An arginine stands out on the target, a CopG family transcriptional regulator from Cyanobacteriota, presenting a positive charge beside a largely hydrophobic stretch of helices. The binder is an 87-residue minibinder with three helices. All the structures and binding outcomes here come from computation, and none has been measured.

Target sequence: MTITTVGRPRRNRLTDRVNYKLDRDIRGILSRIADRQGRTEGAQVEQTILFYEACQRLNHEGESITMDAINSKINQIWDELIANEESNRS

Starting binder: SKDEEKFHANMDSAKEDLKILKRIAEKKGNKLAIKVSNFAIEMVDKYKEEVKEMAKIMTKDELKAFMRGKLGLVDAMIGAVILMLLQ

Predicted starting complex, target first:
Amino acid sequence: MTITTVGRPRRNRLTDRVNYKLDRDIRGILSRIADRQGRTEGAQVEQTILFYEACQRLNHEGESITMDAINSKINQIWDELIANEESNRS
Amino acid sequence: SKDEEKFHANMDSAKEDLKILKRIAEKKGNKLAIKVSNFAIEMVDKYKEEVKEMAKIMTKDELKAFMRGKLGLVDAMIGAVILMLLQ
Repeated sequence: MTITTVGRPRRNRLTDRVNYKLDRDIRGILSRIADRQGRTEGAQVEQTILFYEACQRLNHEGESITMDAINSKINQIWDELIANEESNRS
Repeated sequence: SKDEEKFHANMDSAKEDLKILKRIAEKKGNKLAIKVSNFAIEMVDKYKEEVKEMAKIMTKDELKAFMRGKLGLVDAMIGAVILMLLQ
């Protein structure tokens, strides 16, 4: 049985602290999700953004939404982020 | 087992959240949010069945990790639908 969770990001990545104003009911769903996973809300947001971007890319390309397609796009997104990080290092 | 019962309750809760989000997406006419909500609902049902099968062959620790992974994927899809609806 193949684990379908996308692989962990590389270690030692930079982080930023940000603040957002969220609808109370939407924040409630986010908190419930994070609690179910034993994650912070921030870590849950990162995973959520990856799925969102993957789905948007598939939609723009006219592709079907499947877990294999989503995982492929998430890997592509990570490849792009890692390449940009290497380009931007001082 | 207690862990398995909790998993199924959490998946049922996630499915209810998705139905609410789907209804919102339908009212807004957000085709992608509808599509991903339907896909996620399908995955809830699929993963609940997979856990039943894996419970027969996995150790408790293996099953716990498997259940956590599957719930994590469904929860990420819920979040993605939320982001689609905020646009």

That arginine is the target's Arg36. Every swap is made in the binder, and each round is compared with the parent, the best design so far.

## Round 1

In helix 3, Leu73 rests on target Phe51, and Gly79 grazes target Ile33 and Thr48. Asp75 touches the target's Ile33, forms a salt bridge with its Arg36 and hydrogen-bonds to its Gln37. Would a variant with Leu73→Arg, Asp75→Glu and Gly79→Arg bind better than the parent?

Probably not; it is predicted to fall short, with no reliable bound arrangement. Placing large, charged arginines against hydrophobic surface is a plausible cause.

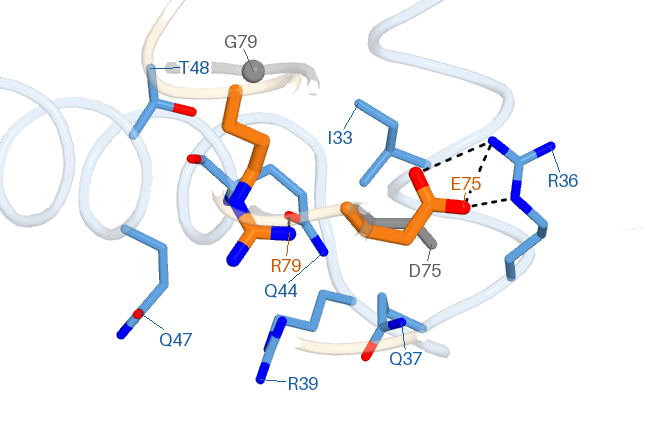
Asp75→Glu and Gly79→Arg, with old side chains gray, new ones orange and target residues, including Ile33, Arg36 and Thr48, blue. In every panel, a dashed line is a polar contact in that particular model; the text follows the consensus of the predictions, so the two can differ.

## Round 2

The binder's Phe39 lies against target Ile65, Thr66 and Met67, its Ala76 against Phe51, and its Ile82 against Ile26 and Ile29. How do Phe39→Tyr, Ala76→Thr and Ile82→Arg alter the interaction?

The predicted interaction is diminished, and the binder's placement becomes uncertain. All three add polarity at mostly nonpolar contacts, with arginine between isoleucines perhaps the hardest to accommodate.

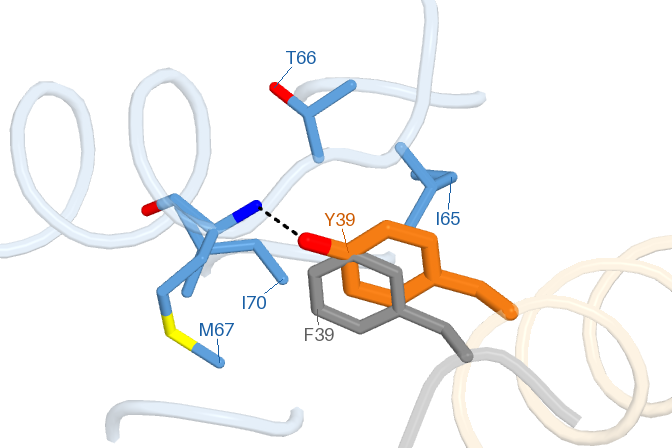
Phe39→Tyr beside target Ile65, Thr66, Met67 and Ile70.

## Round 3

Asp17 pairs with target Arg32, Leu32 touches target Gln56 and Asn59, and Met84 meets target Tyr52 and Cys55. Are Asp17→Lys, Leu32→Tyr and Met84→Leu together an improvement?

No, they are a predicted step backward, and no dependable complex emerges. Lysine may repel the arginine that aspartate attracts, though the swaps cannot be judged separately.

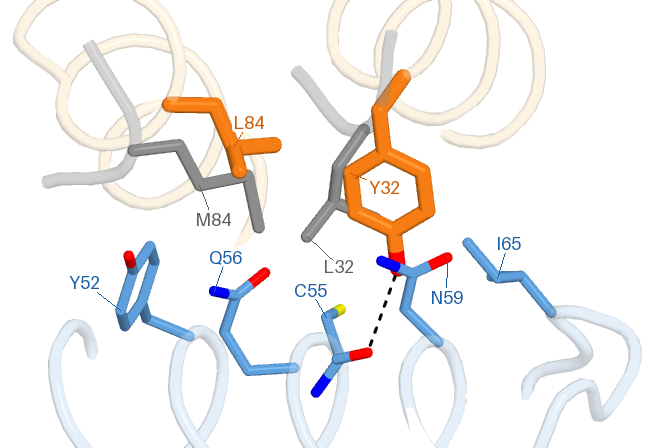
Leu32→Tyr and Met84→Leu near target Tyr52, Cys55, Gln56 and Asn59.

## Round 4

Ala14 brushes target Arg36, Ala80 nestles against target Phe51 and Tyr52, and Ile82 contacts target Ile26 and Ile29. If built, would a variant with Ala14→Trp, Ala80→Leu and Ile82→Val beat the parent?

Probably not; weaker binding is expected, and the new contacts are unresolved. The larger replacements for alanine may crowd the interface, while valine may offer too little reach.

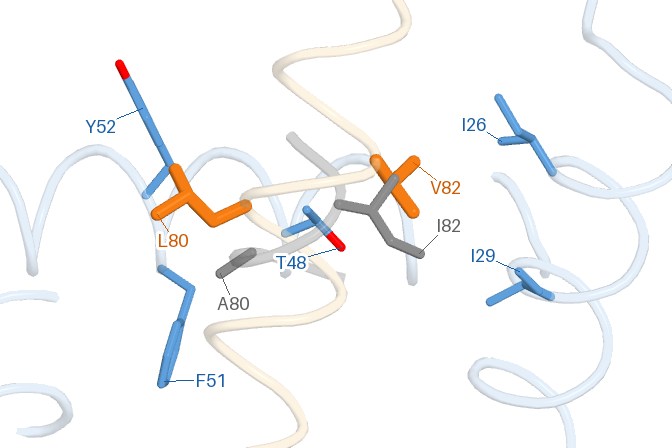
Ala80→Leu and Ile82→Val with target Ile26, Ile29, Phe51 and Tyr52.

## Round 5

Ala14 scarcely reaches target Arg36, while Phe39, in helix 2, covers target Ile65, Thr66 and Met67. What do Ala14→Ile and Phe39→Ser do to the interaction?

They leave predicted binding about the same, so the parent stays. Ile14 now leans on target Arg36, and Ser39 hydrogen-bonds to the backbone of target Ile65. These gains may offset the lost aromatic packing.

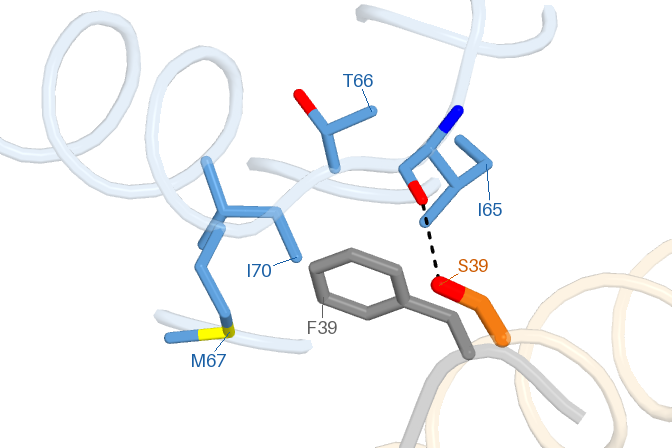
Phe39→Ser beside target Ile65, Thr66 and Met67.

## Round 6

Asp75 engages target Ile33, Arg36 and Gln37, and Leu83 sits among target Thr48, Ile49 and Tyr52. Do Asp75→Leu and Leu83→His improve on the parent?

No, the prediction is a step backward, without a convincing docking position. Leucine cannot form a salt bridge, and histidine's polar ring probably suits the nonpolar contacts at position 83 poorly.

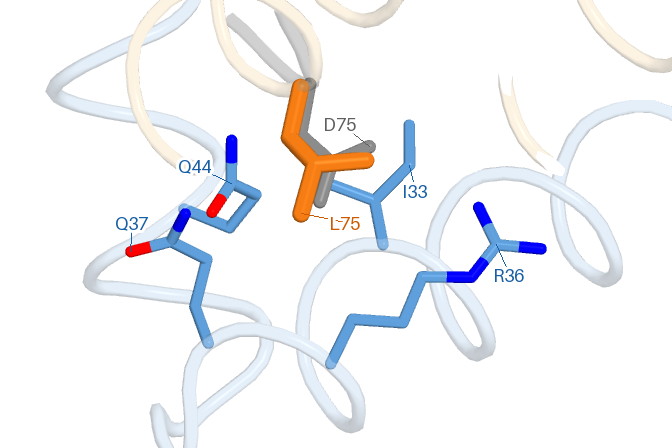
Asp75→Leu near target Ile33, Arg36 and Gln37.

## Round 7

Leu71 lies along target Arg36, and Met77 touches target Phe51 and Met67. Would Leu71→Phe with Met77→Ile outdo the parent?

Probably not; modelled binding falls short and the complex is poorly defined. Both positions stay hydrophobic, so shape may be the issue: a rigid ring and a β-branched side chain fill space differently from leucine and flexible methionine.

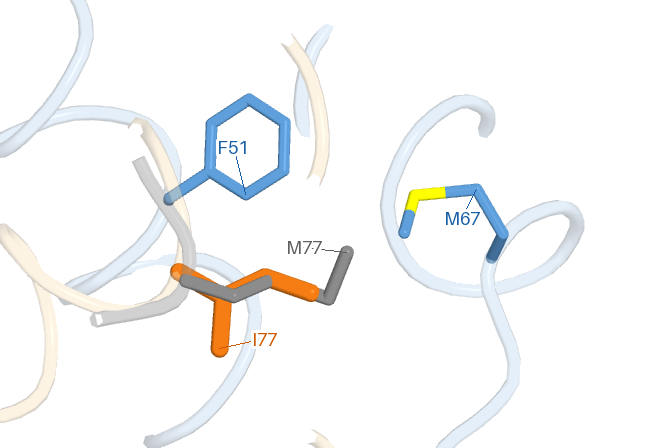
Met77→Ile beside target Phe51 and Met67.

## Round 8

Asp75 bridges to target Arg36 beside Ile33 and Gln37, while Ala80 faces the rings of target Phe51 and Tyr52. How do Asp75→Glu and Ala80→Met affect binding?

Computed binding is diminished, and no trustworthy arrangement is found. Charge is preserved but both side chains lengthen, suggesting limited room at one or both sites.

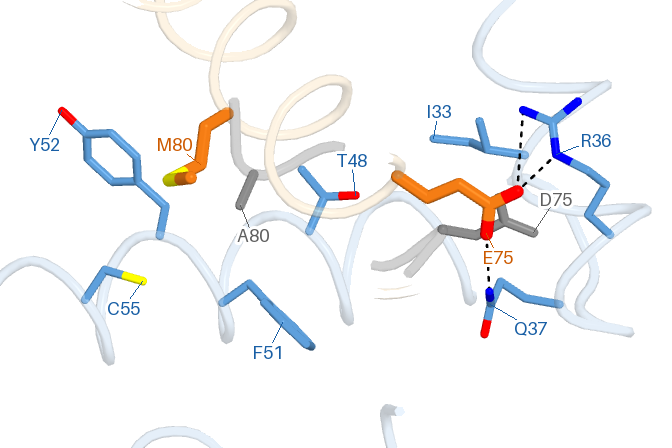
Asp75→Glu and Ala80→Met with target Arg36, Gln37, Phe51 and Tyr52.

## Round 9

Asn10 touches target Arg36, Leu32 meets target Gln56 and Asn59, and Ala80 abuts target Phe51 and Tyr52. Is a variant with Asn10→Tyr, Leu32→Ala and Ala80→Leu an improvement?

No, it is predicted to lose ground, with its position unsettled. Every enlargement of Ala80 so far accompanies a loss, which hints at crowding, although none occurs alone.

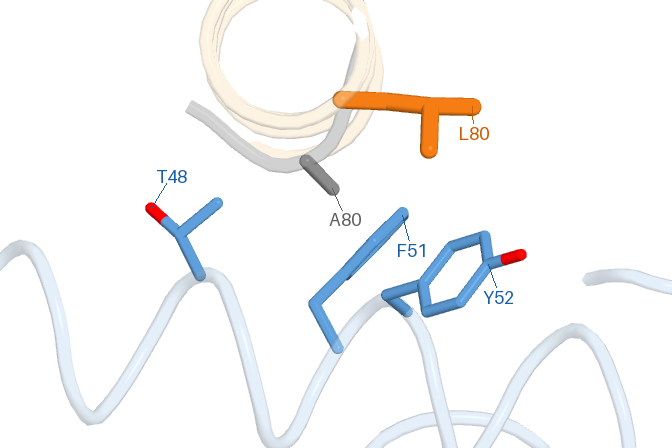
Ala80→Leu near target Thr48, Phe51 and Tyr52.

## Round 10

Asp17 pairs with target Arg32, Phe39 covers target Ile65 through Met67, and Leu83 contacts target Thr48, Ile49 and Tyr52. Would Asp17→Met, Phe39→Lys and Leu83→Gln make a stronger binder?

Probably not; a weaker one is predicted, with no clear binding mode. Giving up a salt bridge while making two hydrophobic contacts polar likely costs too much.

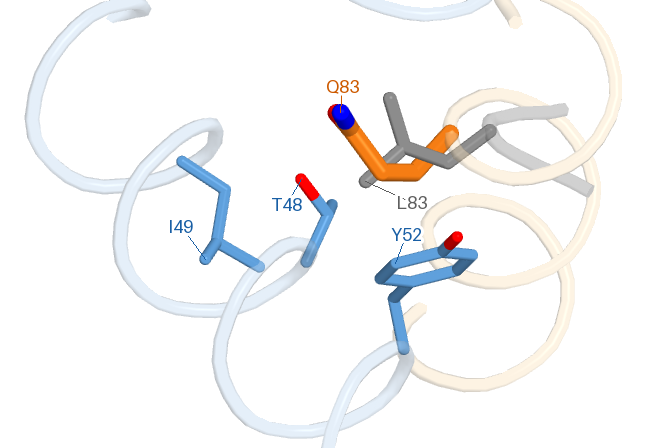
Leu83→Gln among target Thr48, Ile49 and Tyr52.

## Round 11

Gly72 only skims target Gln37, and Met84 rests on target Tyr52 and Cys55. How do Gly72→Arg and Met84→Leu change the interaction?

The predicted interaction is enhanced, and both swaps enter the parent. Arg72 makes a backbone hydrogen bond to target Gln44, while Leu84 fits against target Tyr52 and Gln56. Either contact could help, and replacing flexible glycine may also steady helix 3. Met84→Leu was part of the loss in round 3, so its own contribution is uncertain.

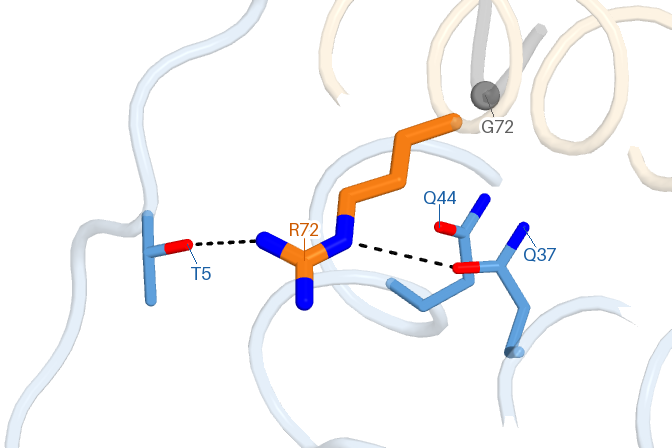
Gly72→Arg with target Thr5, Gln37 and Gln44.

## Round 12

Ser13, in helix 1, hydrogen-bonds to target Arg36, whereas Ser37, in helix 2, has no lasting contact with the target. Are Ser13→Glu and Ser37→Ala an improvement?

Yes, a predicted improvement, and both are carried forward. Glu13 lies against target Arg32 and forms a salt bridge with Arg36, while the binder's Ala37 still has no steady partner. An added acid beside these arginines is the likelier explanation, though alanine may help by favoring the helix.

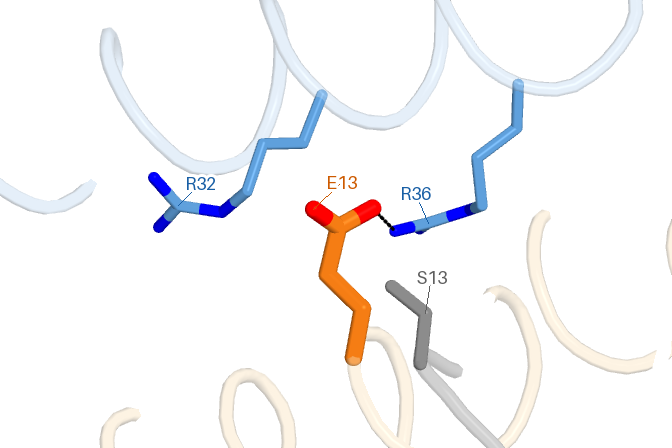
Ser13→Glu beside target Arg32 and Arg36.

## Round 13

In this parent, Asp75 touches target Ile33 and pairs with Arg36, and Leu84 meets target Tyr52 and Gln56. If built, would a variant with Asp75→Leu and Leu84→His bind better?

Probably not; it is predicted to fall far short and cannot be placed reliably. As in round 6, the missing salt bridge is a suspect, and histidine may also disturb leucine's packing.

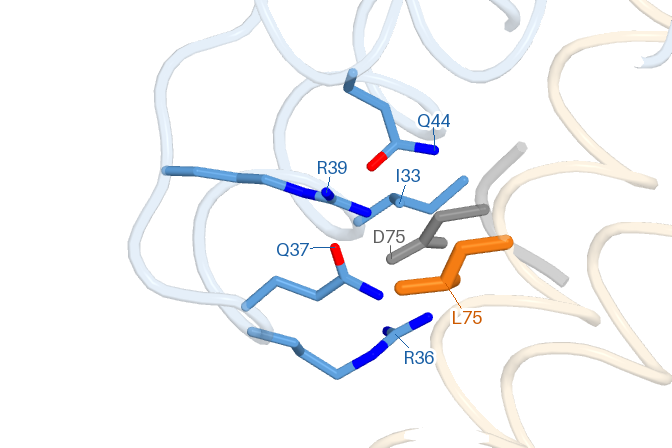
Asp75→Leu with target Ile33, Arg36, Gln37 and Arg39.

## Round 14

Asn10 rests on target Arg36, and the binder's Arg72 now sits near the like charge of target Arg39. What effect do Asn10→Asp and Arg72→Gln have?

The modelled interaction is essentially unaltered, and neither swap is kept. Asp10 still touches target Arg36, and Gln72 meets target Gln37. The binder's Asp75, Ile82 and Leu85 gain contacts with target Gln37, Ile29 and Ile26 respectively, while its Ala76 loses target Gln47. The draw suggests that any repulsion at position 72 is minor or offset.

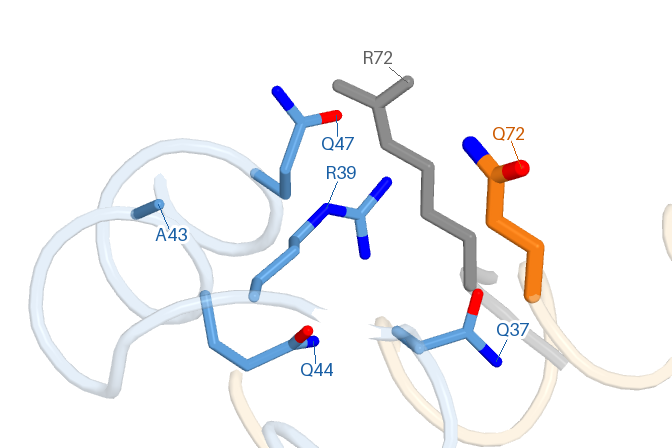
Arg72→Gln near target Gln37, Arg39 and Gln44.

## Round 15

Asp17 now touches target Ile29 and forms salt bridges with both Arg32 and Arg36, while Leu83 leans on target Tyr52. Do Asp17→Ala and Leu83→Ala improve binding?

No, they are a large predicted step backward, leaving no credible complex. Alanine supplies neither the charge nor the hydrophobic reach, and either loss could be responsible.

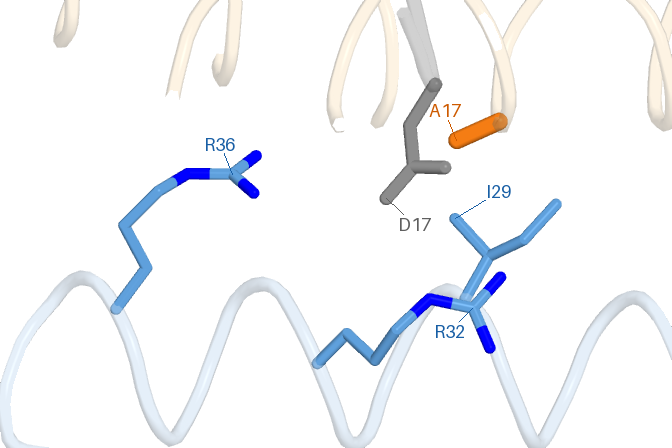
Asp17→Ala beside target Ile29, Arg32 and Arg36.

## Round 16

Asn10 contacts target Arg36, Asp75 pairs with that arginine beside target Ile33, and Leu84 touches target Tyr52 and Gln56. Would Asn10→Gln, Asp75→Glu and Leu84→Val beat the parent?

Probably not; far weaker binding is expected, and the bound geometry is unclear. Each swap keeps its chemical class, so length and shape seem to matter. Glutamate at position 75 also accompanies the losses in rounds 1 and 8.

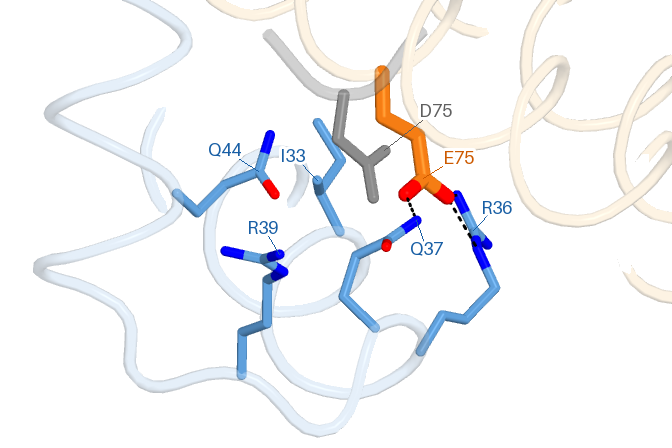
Asp75→Glu near target Ile33, Arg36 and Gln37.

## Round 17

Glu13 and Asp75 both form salt bridges with target Arg36, and they touch target Arg32 and Ile33 respectively. How do Glu13→Leu and Asp75→Asn alter the interaction?

The predicted interaction is greatly diminished. Leu13 hardly reaches target Arg36, and Asn75 keeps its contact with target Ile33 but forms no salt bridge. Since asparagine nearly matches aspartate in size, lost charge is the likely cause, though each acid's share is unknown.

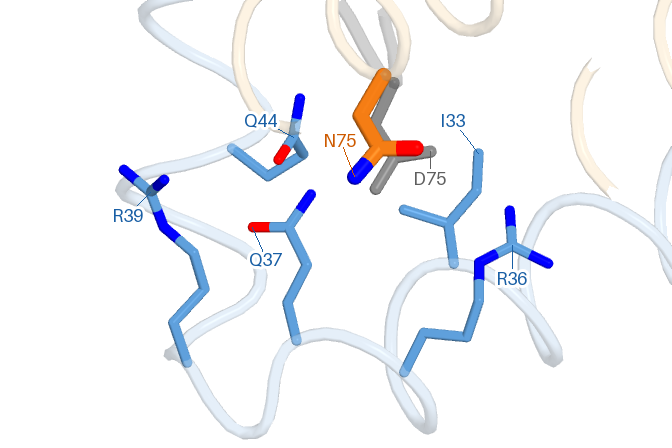
Asp75→Asn with target Ile33, Arg36 and Gln37.

## Round 18

Asn10 lies against target Arg36, while Met54 in helix 2 and Gly69 in helix 3 make no consistent contact with the target. Are Asn10→Asp, Met54→Lys and Gly69→Glu an improvement?

Yes, computed binding improves, and all three join the parent. Asp10 touches target Arg36, while Lys54 and Glu69 find no steady partners. Asp75 gains packing with target Gln37 and Ile82 with target Ile29, and Ala76 loses target Gln47. Those shifts also appear in the draw of round 14, so the contacts do not explain the gain. A steadier helix 3 is one possibility.

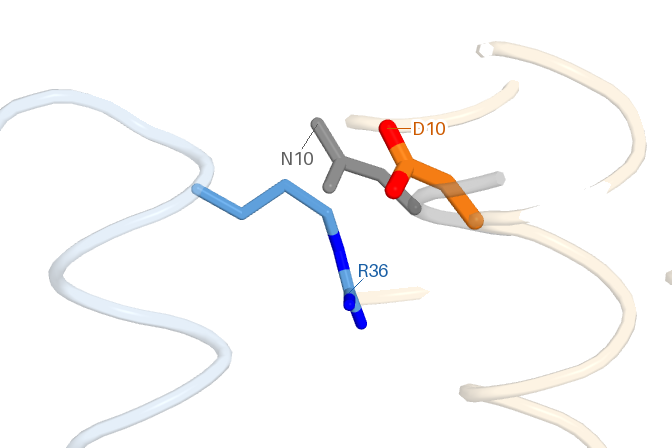
Asn10→Asp beside target Arg36.

## Round 19

Ala14 grazes target Arg36, Leu83 sits among target Thr48, Ile49 and Tyr52, and Leu84 meets target Tyr52 and Gln56. Would a variant with Ala14→Asp, Leu83→Asn and Leu84→Ile surpass the parent?

Probably not; it is predicted to fall far behind, with no well-defined complex. Asparagine likely sacrifices hydrophobic packing at position 83, and another acid near target Arg36 does not rescue the combination.

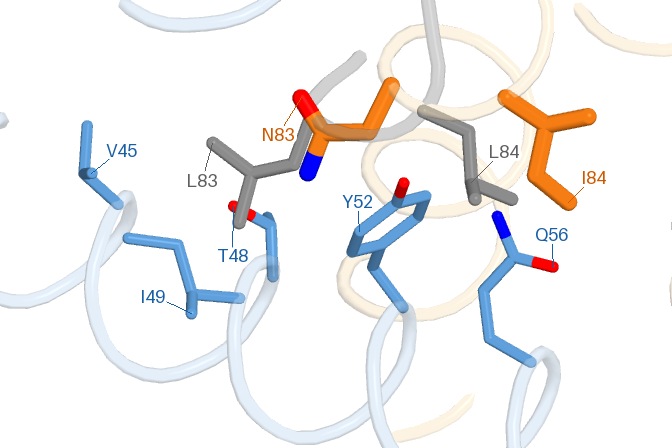
Leu83→Asn and Leu84→Ile with target Thr48, Ile49, Tyr52 and Gln56.

## What the target wants

The best design comes from round 18 and is predicted to bind far better than the start, with a confidently modelled interface. It carries Asn10→Asp, Ser13→Glu, Ser37→Ala, Met54→Lys, Gly69→Glu, Gly72→Arg and Met84→Leu.

Final binder: SKDEEKFHADMDEAKEDLKILKRIAEKKGNKLAIKVANFAIEMVDKYKEEVKEKAKIMTKDELKAFMREKLRLVDAMIGAVILLLLQ

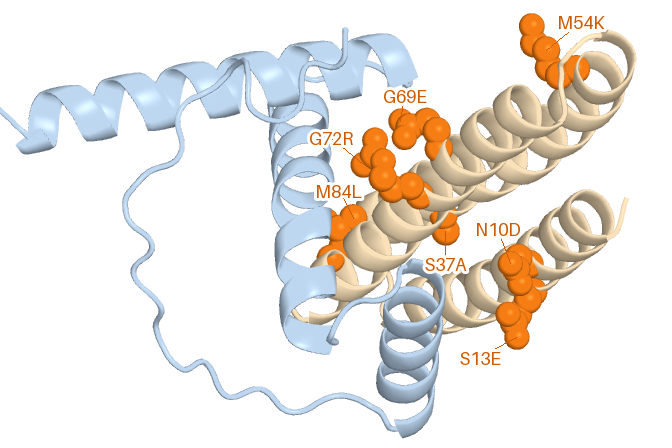
The final complex, with the target pale blue, the binder pale orange and side chains that differ from the start as orange spheres.

The predictions favor acids facing the target's arginines: Glu13 and Asp75 pair with target Arg36, and Asp17 with target Arg32. They also favor a closely fitted hydrophobic helix 3. Its Leu73, Ala76, Met77 and Ala80 gather around target Phe51, Leu83 and Leu84 meet target Tyr52, Ile78 touches target Ile33, and Ile82 reaches target Ile26, Ile29 and Leu30. Helix 2 adds packing through Leu32, Val36 and Phe39, although serine at 39 is tolerated alongside Ile14.

Because swaps always come in groups, advice on single positions is inferred. The predictions favor keeping aspartate at binder positions 17 and 75, a small residue at 80 and leucine at 83 and 84. They disfavor removing the salt-bridging acids, putting polar groups into the hydrophobic contacts, and changing side-chain length where the fit already appears close.